Predicted Effects of Sequence Changes in a Nanobody Against Actin-Related Protein 2/3 Complex Subunit 5

Target, actin-related protein 2/3 complex subunit 5 (Basidiomycota): MSASTAALSGTNFRRIDIDQYDEDRVDPSSLYHPDPRGPAQALAGAQEKDRTVRGLLQRGDVGSALKEVLREGEWPYGEDSVPETKQAKATALATVLSILNSTRSTDIPALVQQLDPSEQVTLMKYLYKAMENLGDTSGNVVLGWHEKLTEVAGIGCIVRVMSDRRRV

Starting nanobody, the first parent: QVQLVESGGGLVQAGGSLRLSCAASGITSVILNMAWYRQDPGKQRALVARITLSGFANYDDSVKGRFTISRDNAKNTVHLQMNSLKPEDTAVYYCNAKIYNDRNDYWGQGTQVTVSS

The two are predicted to dock like this:
Amino acid sequence: MSASTAALSGTNFRRIDIDQYDEDRVDPSSLYHPDPRGPAQALAGAQEKDRTVRGLLQRGDVGSALKEVLREGEWPYGEDSVPETKQAKATALATVLSILNSTRSTDIPALVQQLDPSEQVTLMKYLYKAMENLGDTSGNVVLGWHEKLTEVAGIGCIVRVMSDRRRV
Amino acid sequence: QVQLVESGGGLVQAGGSLRLSCAASGITSVILNMAWYRQDPGKQRALVARITLSGFANYDDSVKGRFTISRDNAKNTVHLQMNSLKPEDTAVYYCNAKIYNDRNDYWGQGTQVTVSS
């Protein structure tokens, strides 16, 4: 006799199979916001922006280069496990690094002030990503940009970076 | 396993040229940066030149105009063309690579460059 099963009176609707919880839990990797463009389009877009930025940097137009690479809705943020998405994200990061390395430190405050709040959050995401990938030997430029961006954008920018599920 | 193998070092007279090459193998991700560093006896390695995935290059001031870094992304190779060499350029040169989403630094075993006066 199934006991009664016990009827789990008390309106608890959950099944008693604890293994069910483990199987139903959200995979932490699914917490990233998907990129609606699909992997091939994201890669092609990142490569086109890289070419555009290279041209702007050759002309000395760092401000337009920053706004191009940081434009809302256009930077790649899909899942790293997808090869073309990984390539797109690496290309975008490399494009940002080219801009950071080509900029005089005395120009950074004015450049950051030209960015709107969304662009500032995106730049901060790239700075933290750069710190994760570059190690100690390449950090001075990135740390300089981080310092100036924080001075202009405030601590709230950092909080928004940490709460935004779109990952560079 | 990621491996970097340098070649092209050697002995050369001042004013001469050398071309260093570095091939990366075992790459399962994307190489963001490739670079050349030099090391003098008893000193830390110092950056000579770096090139990003997009081809943007940076140089130490002492080598600008004389050295040119280039990379071939399809072959995962980086080159350093060293022209107008001076005795001060004598050092062990190391290839370095930084890989996307990998915190490790990868280094070659080094290649000796000796510039005699």

All structures and binding effects described here are computed, not measured, and may be mistaken.

1. The first candidate carries F56D/Y100V, and its predicted effect is strongly negative; the parent stays. In the parent, Phe56 in CDR2 lies against target Leu57, Ser98 and Ser102, while Tyr100 in CDR3 covers target Lys86, Lys89, Ala90, Leu93 and Lys129. The variant has no dependable modelled placement, so its new contacts cannot be read. Both changes remove an aromatic ring from a contact surface, which probably hurts, but the pair does not show which matters more.

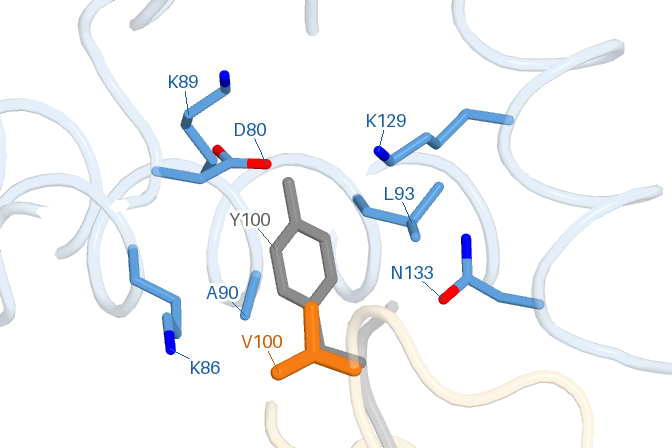
Close-up of Y100V laid onto the parent's pose, with the old side chain gray, the new one orange and target residues, including Lys86, Ala90 and Lys129, blue. Here and below, any dashes link polar atoms that lie close in one sampled model; some don't hold up in repeat predictions, and the text doesn't count them.

2. N33K/K98M is made in the same parent. The predicted effect is negative, and neither change is kept. Asn33 (CDR1) only grazes target Leu97 and Leu134. Lys98 (CDR3) does more, with its side chain hydrogen-bonding to the backbone of target Leu134 and resting against that residue. No reliable pose emerges for the variant. Methionine cannot replace a lysine hydrogen bond, which may contribute, though the lysine added at position 33 could also be responsible.

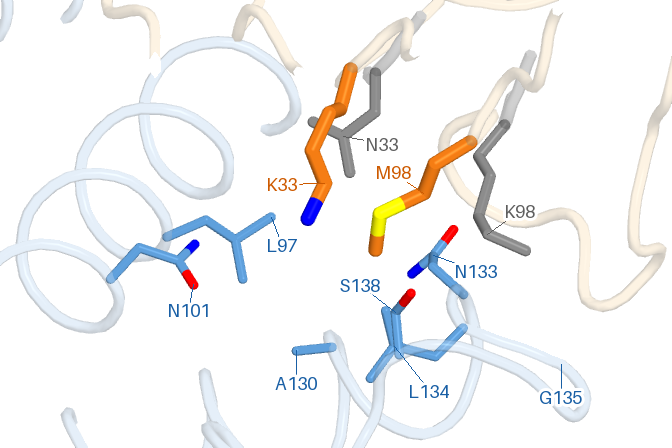
Close-up of N33K/K98M, with target Leu97, Asn133 and Leu134 among the residues drawn.

3. The next candidate has a single change, R103N in CDR3. Its predicted effect is negative, so Arg103 remains. In the parent this arginine makes only slight contact with target Glu132, and the variant's pose is too uncertain to compare. Asparagine lacks the positive charge that could favor an acidic neighbor. That is a tentative reason, since so light a contact does not fully explain the loss.

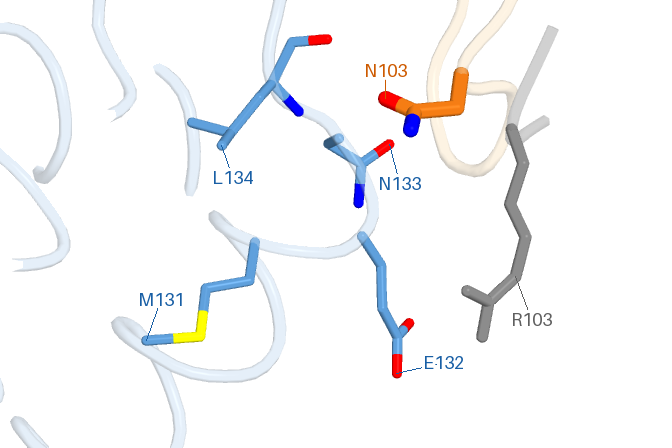
Close-up of R103N, with target Met131, Glu132, Asn133 and Leu134 drawn.

4. With S54D/F56Q, both in CDR2, the predicted effect is strongly negative and the parent is unchanged. Ser54 hydrogen-bonds to target Asp50 through its side chain and to target Arg54 through its backbone; Phe56 packs against Leu57, Ser98 and Ser102. The variant's placement cannot be trusted. An aspartate at position 54 would put a second negative charge beside Asp50, a likely source of repulsion, but the loss of Phe56 is not separated from it.

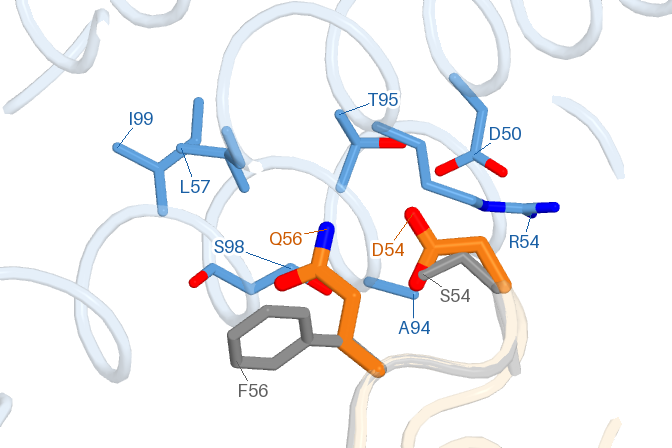
Close-up of S54D/F56Q laid onto the parent's pose, with target Asp50, Arg54, Leu57 and Ser98 among the residues drawn.

5. S54N/F56M alters the same two positions, and here the predicted effect is positive: both changes are carried forward in a new parent. Asn54 keeps the hydrogen bond to target Asp50 and the backbone bond to Arg54, and also packs on Asp50 and Ala94. Met56 retains contact with Ser98 but loses Leu57 and Ser102. Asparagine is polar, uncharged and larger than serine, which plausibly lets it add contact without repelling Asp50. The separate share of Met56 is unknown.

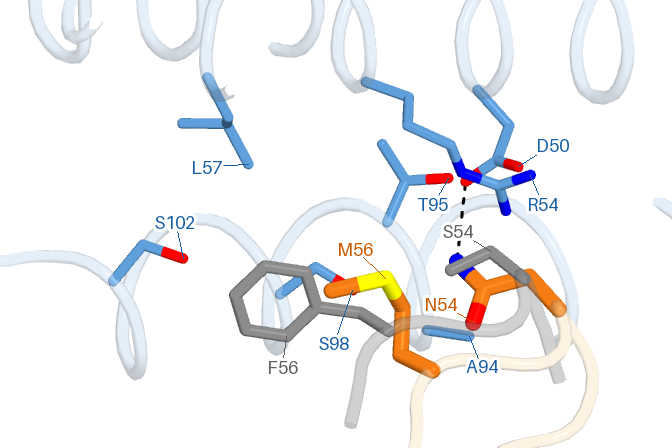
Close-up of S54N/F56M, with target Asp50, Arg54, Ala94 and Ser98 among the residues drawn.

6. For N33F/R50D, tried in this new parent, the predicted effect is strongly negative, and the parent stands. Asn33 lightly touches target Leu134, and Arg50 in CDR2 lightly touches target Thr137. The variant yields no pose worth interpreting. One change adds a bulky ring and the other reverses a charge, and either could disturb the interface. The slight contacts in the parent do not account for the size of the loss.

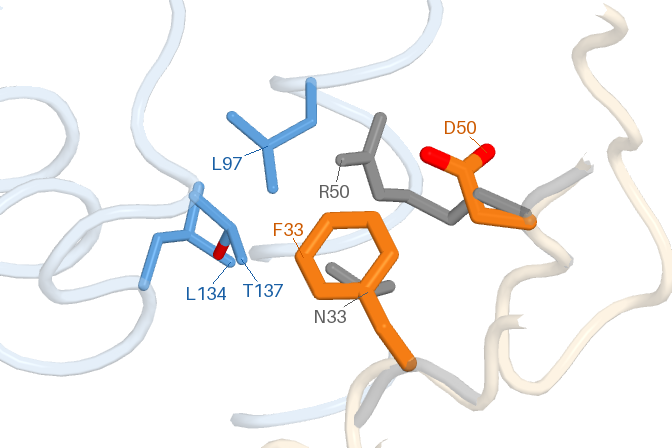
Close-up of N33F/R50D laid onto the parent's pose, with target Leu97, Leu134 and Thr137 drawn.

7. Y100F is tested alone, and its predicted effect is strongly negative; Tyr100 stays. The tyrosine lies over target Lys86, Lys89, Ala90, Leu93 and Lys129, and the variant has no confident placement. Phenylalanine keeps the aromatic ring and lacks only the hydroxyl, so that polar group appears to matter. The parent's contacts show packing alone, however, and leave the hydroxyl's role unexplained.

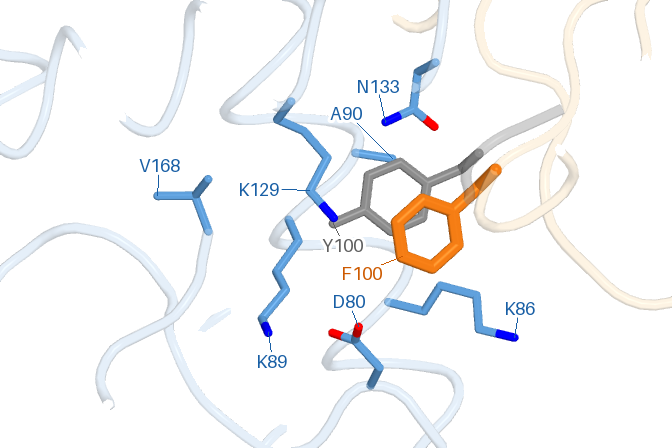
Close-up of Y100F laid onto the parent's pose, with target Lys86, Lys89, Ala90 and Lys129 among the residues drawn.

8. K98L, also a single change, has a negative predicted effect and is not kept. In the current parent Lys98 makes loose contact with target Asn133, Leu134, Gly135 and Thr137, where the helix gives way to a loop. Leu98 packs on Asn133 instead. An apolar side chain gives up lysine's charge and hydrogen-bonding ability, which may suit this partly polar edge poorly.

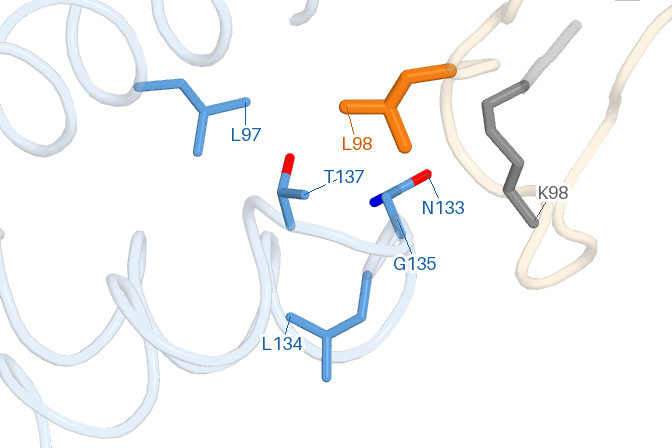
Close-up of K98L, with target Asn133, Leu134, Gly135 and Thr137 among the residues drawn.

9. I99D changes the neighboring CDR3 residue, and the predicted effect is neutral, so the parent is retained. Both Ile99 and Asp99 merely brush target Asn133, which fits the small consequence of swapping an apolar side chain for a charged one. Elsewhere, Ser29 gains a hydrogen bond to target Lys86, while Leu32 loses its packing on Ala90.

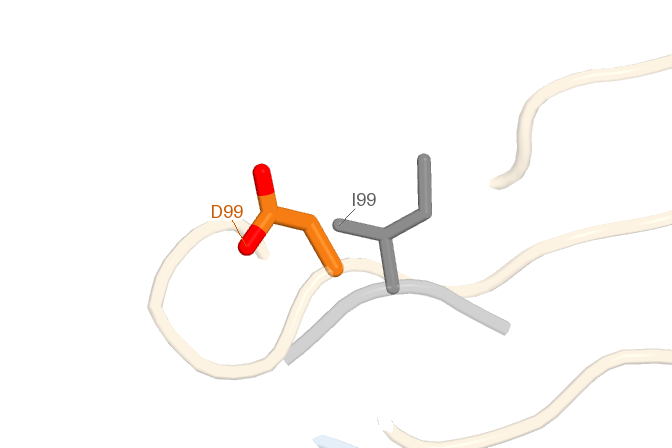
Close-up of I99D, where no target residue is close enough to be drawn.

10. L32F, in CDR1, is the sole change in this candidate. The predicted effect is strongly positive, and Phe32 enters the parent. Leu32 packs on target Ala90, Leu93 and Asn133; Phe32 keeps all three and reaches Ala94, Leu97 and Leu134 as well. The larger apolar ring probably fills this greasy patch between helices better. Some contacts elsewhere are lost, including Val30 with Ala90 and Tyr100 with Leu93, but the predicted balance is favorable.

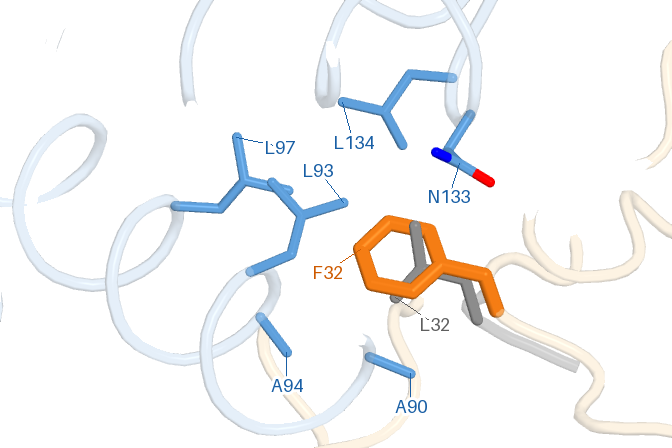
Close-up of L32F, with target Ala90, Leu93, Ala94, Leu97, Asn133 and Leu134 drawn.

11. F32L/N54L/M56F combines three changes, with a strongly negative predicted effect; the parent keeps Phe32, Asn54 and Met56. Phe32 has the broad contacts just described. Asn54 hydrogen-bonds to target Asp50, Ser98 and the backbone of Ala94, while Met56 packs on Leu97, Ser98 and Asn101. No trustworthy pose is available for the variant. Leucine at 54 cannot form side-chain hydrogen bonds, a plausible cause, but the return to Leu32 may weigh too.

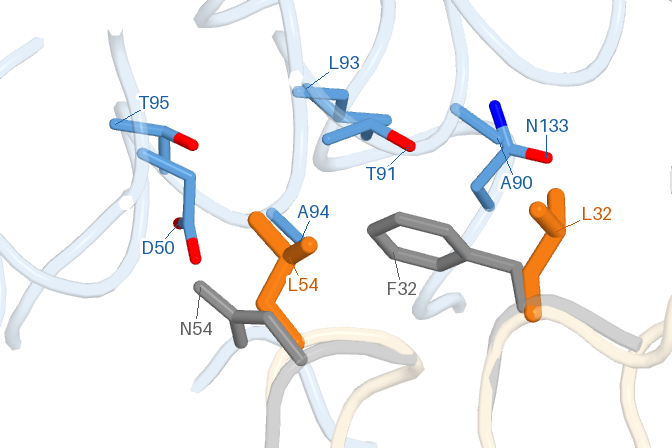
Close-up of F32L/N54L laid onto the parent's pose, with target Asp50, Ala90, Leu93 and Ala94 among the residues drawn.

12. N54L/N58K has a strongly negative predicted effect, and the parent again remains. Asn54 has the same hydrogen bonds as before, whereas Asn58, also in CDR2, only skims target Asn101. The variant's pose is unreliable. Losing the polar group at position 54 is again a reasonable explanation, although the added lysine at 58 cannot be excluded.

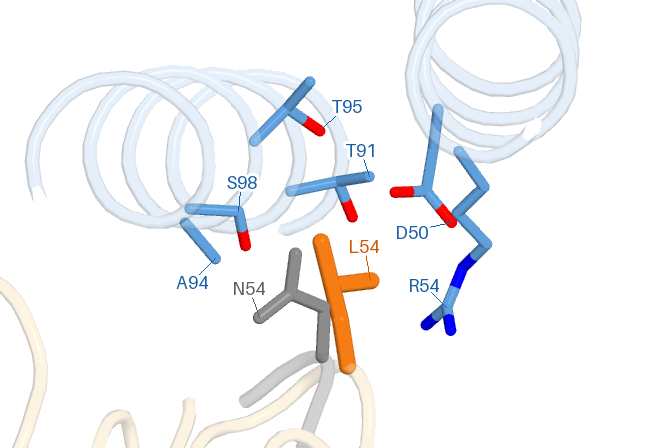
Close-up of N54L, with target Asp50, Arg54, Ala94 and Ser98 among the residues drawn.

13. S29E/T52M/M56F spans CDR1 and CDR2. Its predicted effect is positive, and all three changes join the parent, restoring the original Phe56. Glu29 replaces serine's hydrogen bond to target Lys86 with a salt bridge. Met52 packs on Ala94 and Leu97, which Thr52 only grazes. Phe56 holds Ser98 and Asn101 but not Leu97. Opposite charges at position 29 and added apolar surface at 52 plausibly help, though their shares are not separated.

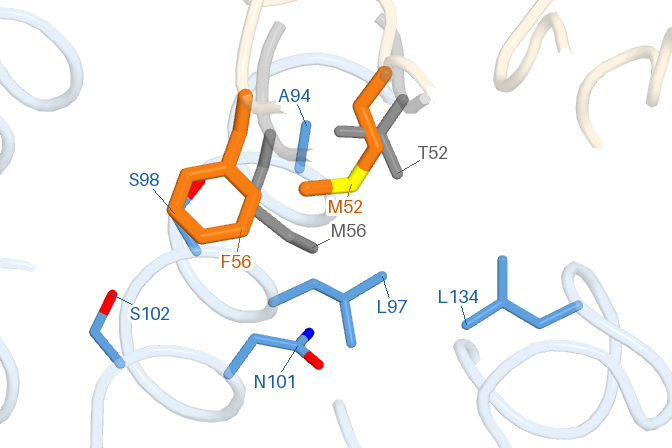
Close-up of T52M/M56F, with target Ala94, Leu97, Ser98 and Asn101 among the residues drawn.

14. In F56T/Y100D/R103Q the predicted effect is strongly negative, and none of the changes is kept. Thr56 trades packing on target Ser98 and Asn101 for a hydrogen bond to Ser98. Asp100 only lightly touches Lys86, Ala90, Lys129 and Asn133, where Tyr100 packs firmly. Position 103 has no steady target contact before or after. The lost aromatic surface likely outweighs any attraction between Asp100 and the lysines, but the three changes are not tested apart.

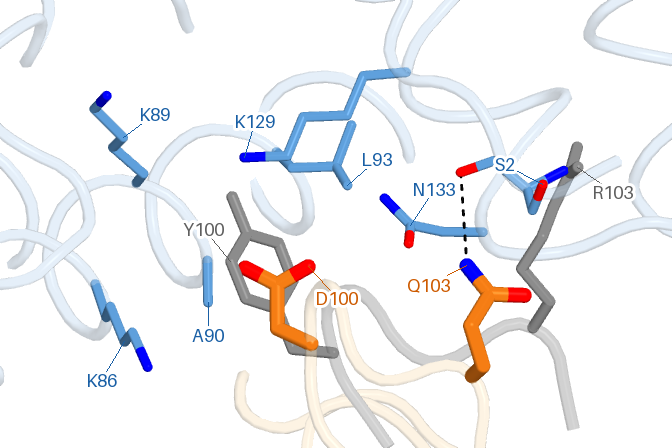
Close-up of Y100D/R103Q, with target Lys86, Lys89, Ala90 and Lys129 among the residues drawn.

15. N33D/R50V/K98R has a negative predicted effect, leaving the parent in place. The binder shifts to a different pose. There, Asp33 forms a salt bridge with target Arg54, Val50 packs on that same arginine, and Arg98 sits close to it. In the parent, Arg50 bonds to the backbone of Thr137 and Lys98 packs on Asn133 and Leu134. Like charges on Arg98 and Arg54 may be unfavorable, but the altered pose prevents a position-by-position verdict.

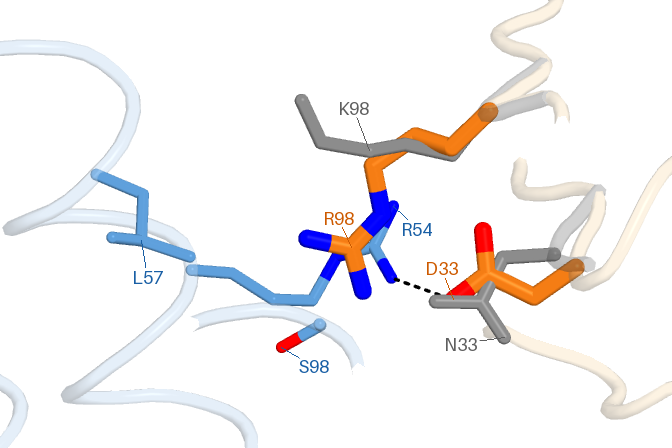
Close-up of N33D/K98R, with the old binder laid onto the new pose and target Arg54, Leu57 and Ser98 drawn.

The best design is therefore the parent formed by candidate 13. It differs from the start by S29E, L32F, T52M and S54N, and its overall predicted effect is strongly positive.

Final nanobody: QVQLVESGGGLVQAGGSLRLSCAASGITEVIFNMAWYRQDPGKQRALVARIMLNGFANYDDSVKGRFTISRDNAKNTVHLQMNSLKPEDTAVYYCNAKIYNDRNDYWGQGTQVTVSS

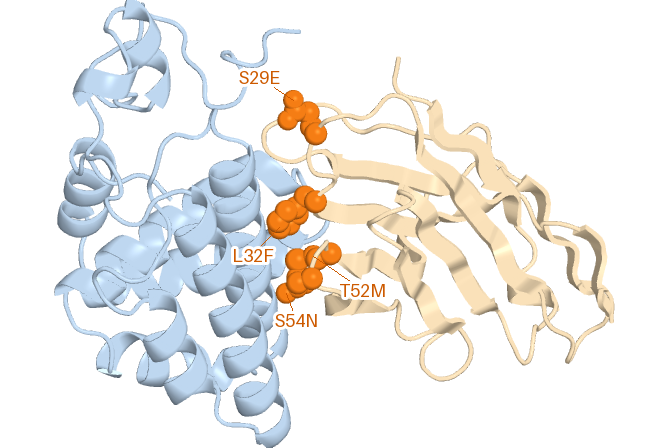
The whole final complex, with the target pale blue, the binder pale orange and the side chains that differ from the start shown as orange spheres.

The predictions favor a binder that sets apolar and aromatic side chains against the target's helices and rings them with well-placed polar groups. Phe32 is the clearest gain, covering Ala90, Leu93, Ala94, Leu97 and Leu134. Tyr100 should stay: even phenylalanine is predicted to be much worse, and valine and aspartate appear only in losing combinations. Position 54 favors a small, uncharged polar side chain, with asparagine bonding to Asp50 and Ser98; aspartate and leucine there accompany strong losses. Position 56 seems to want a sizeable apolar side chain, as phenylalanine and methionine both occur in favorable designs, while aspartate, glutamine and threonine do not. Glu29 opposite Lys86 and Met52 against Ala94 and Leu97 look useful, though they arrive together. Lys98 is best left alone, since leucine is worse by itself and methionine and arginine fare badly in company. Keeping Arg103 is also favored, for reasons the contacts leave unclear, as are Asn33 and Arg50, whose replacements are tested only in combination. Position 99 appears tolerant. Asn101, which bonds to Lys129 and Asn133, is never varied, so its importance remains an inference. Above all, the predictions advise against placing negative charge beside Asp50 or giving up the aromatic surface at Tyr100.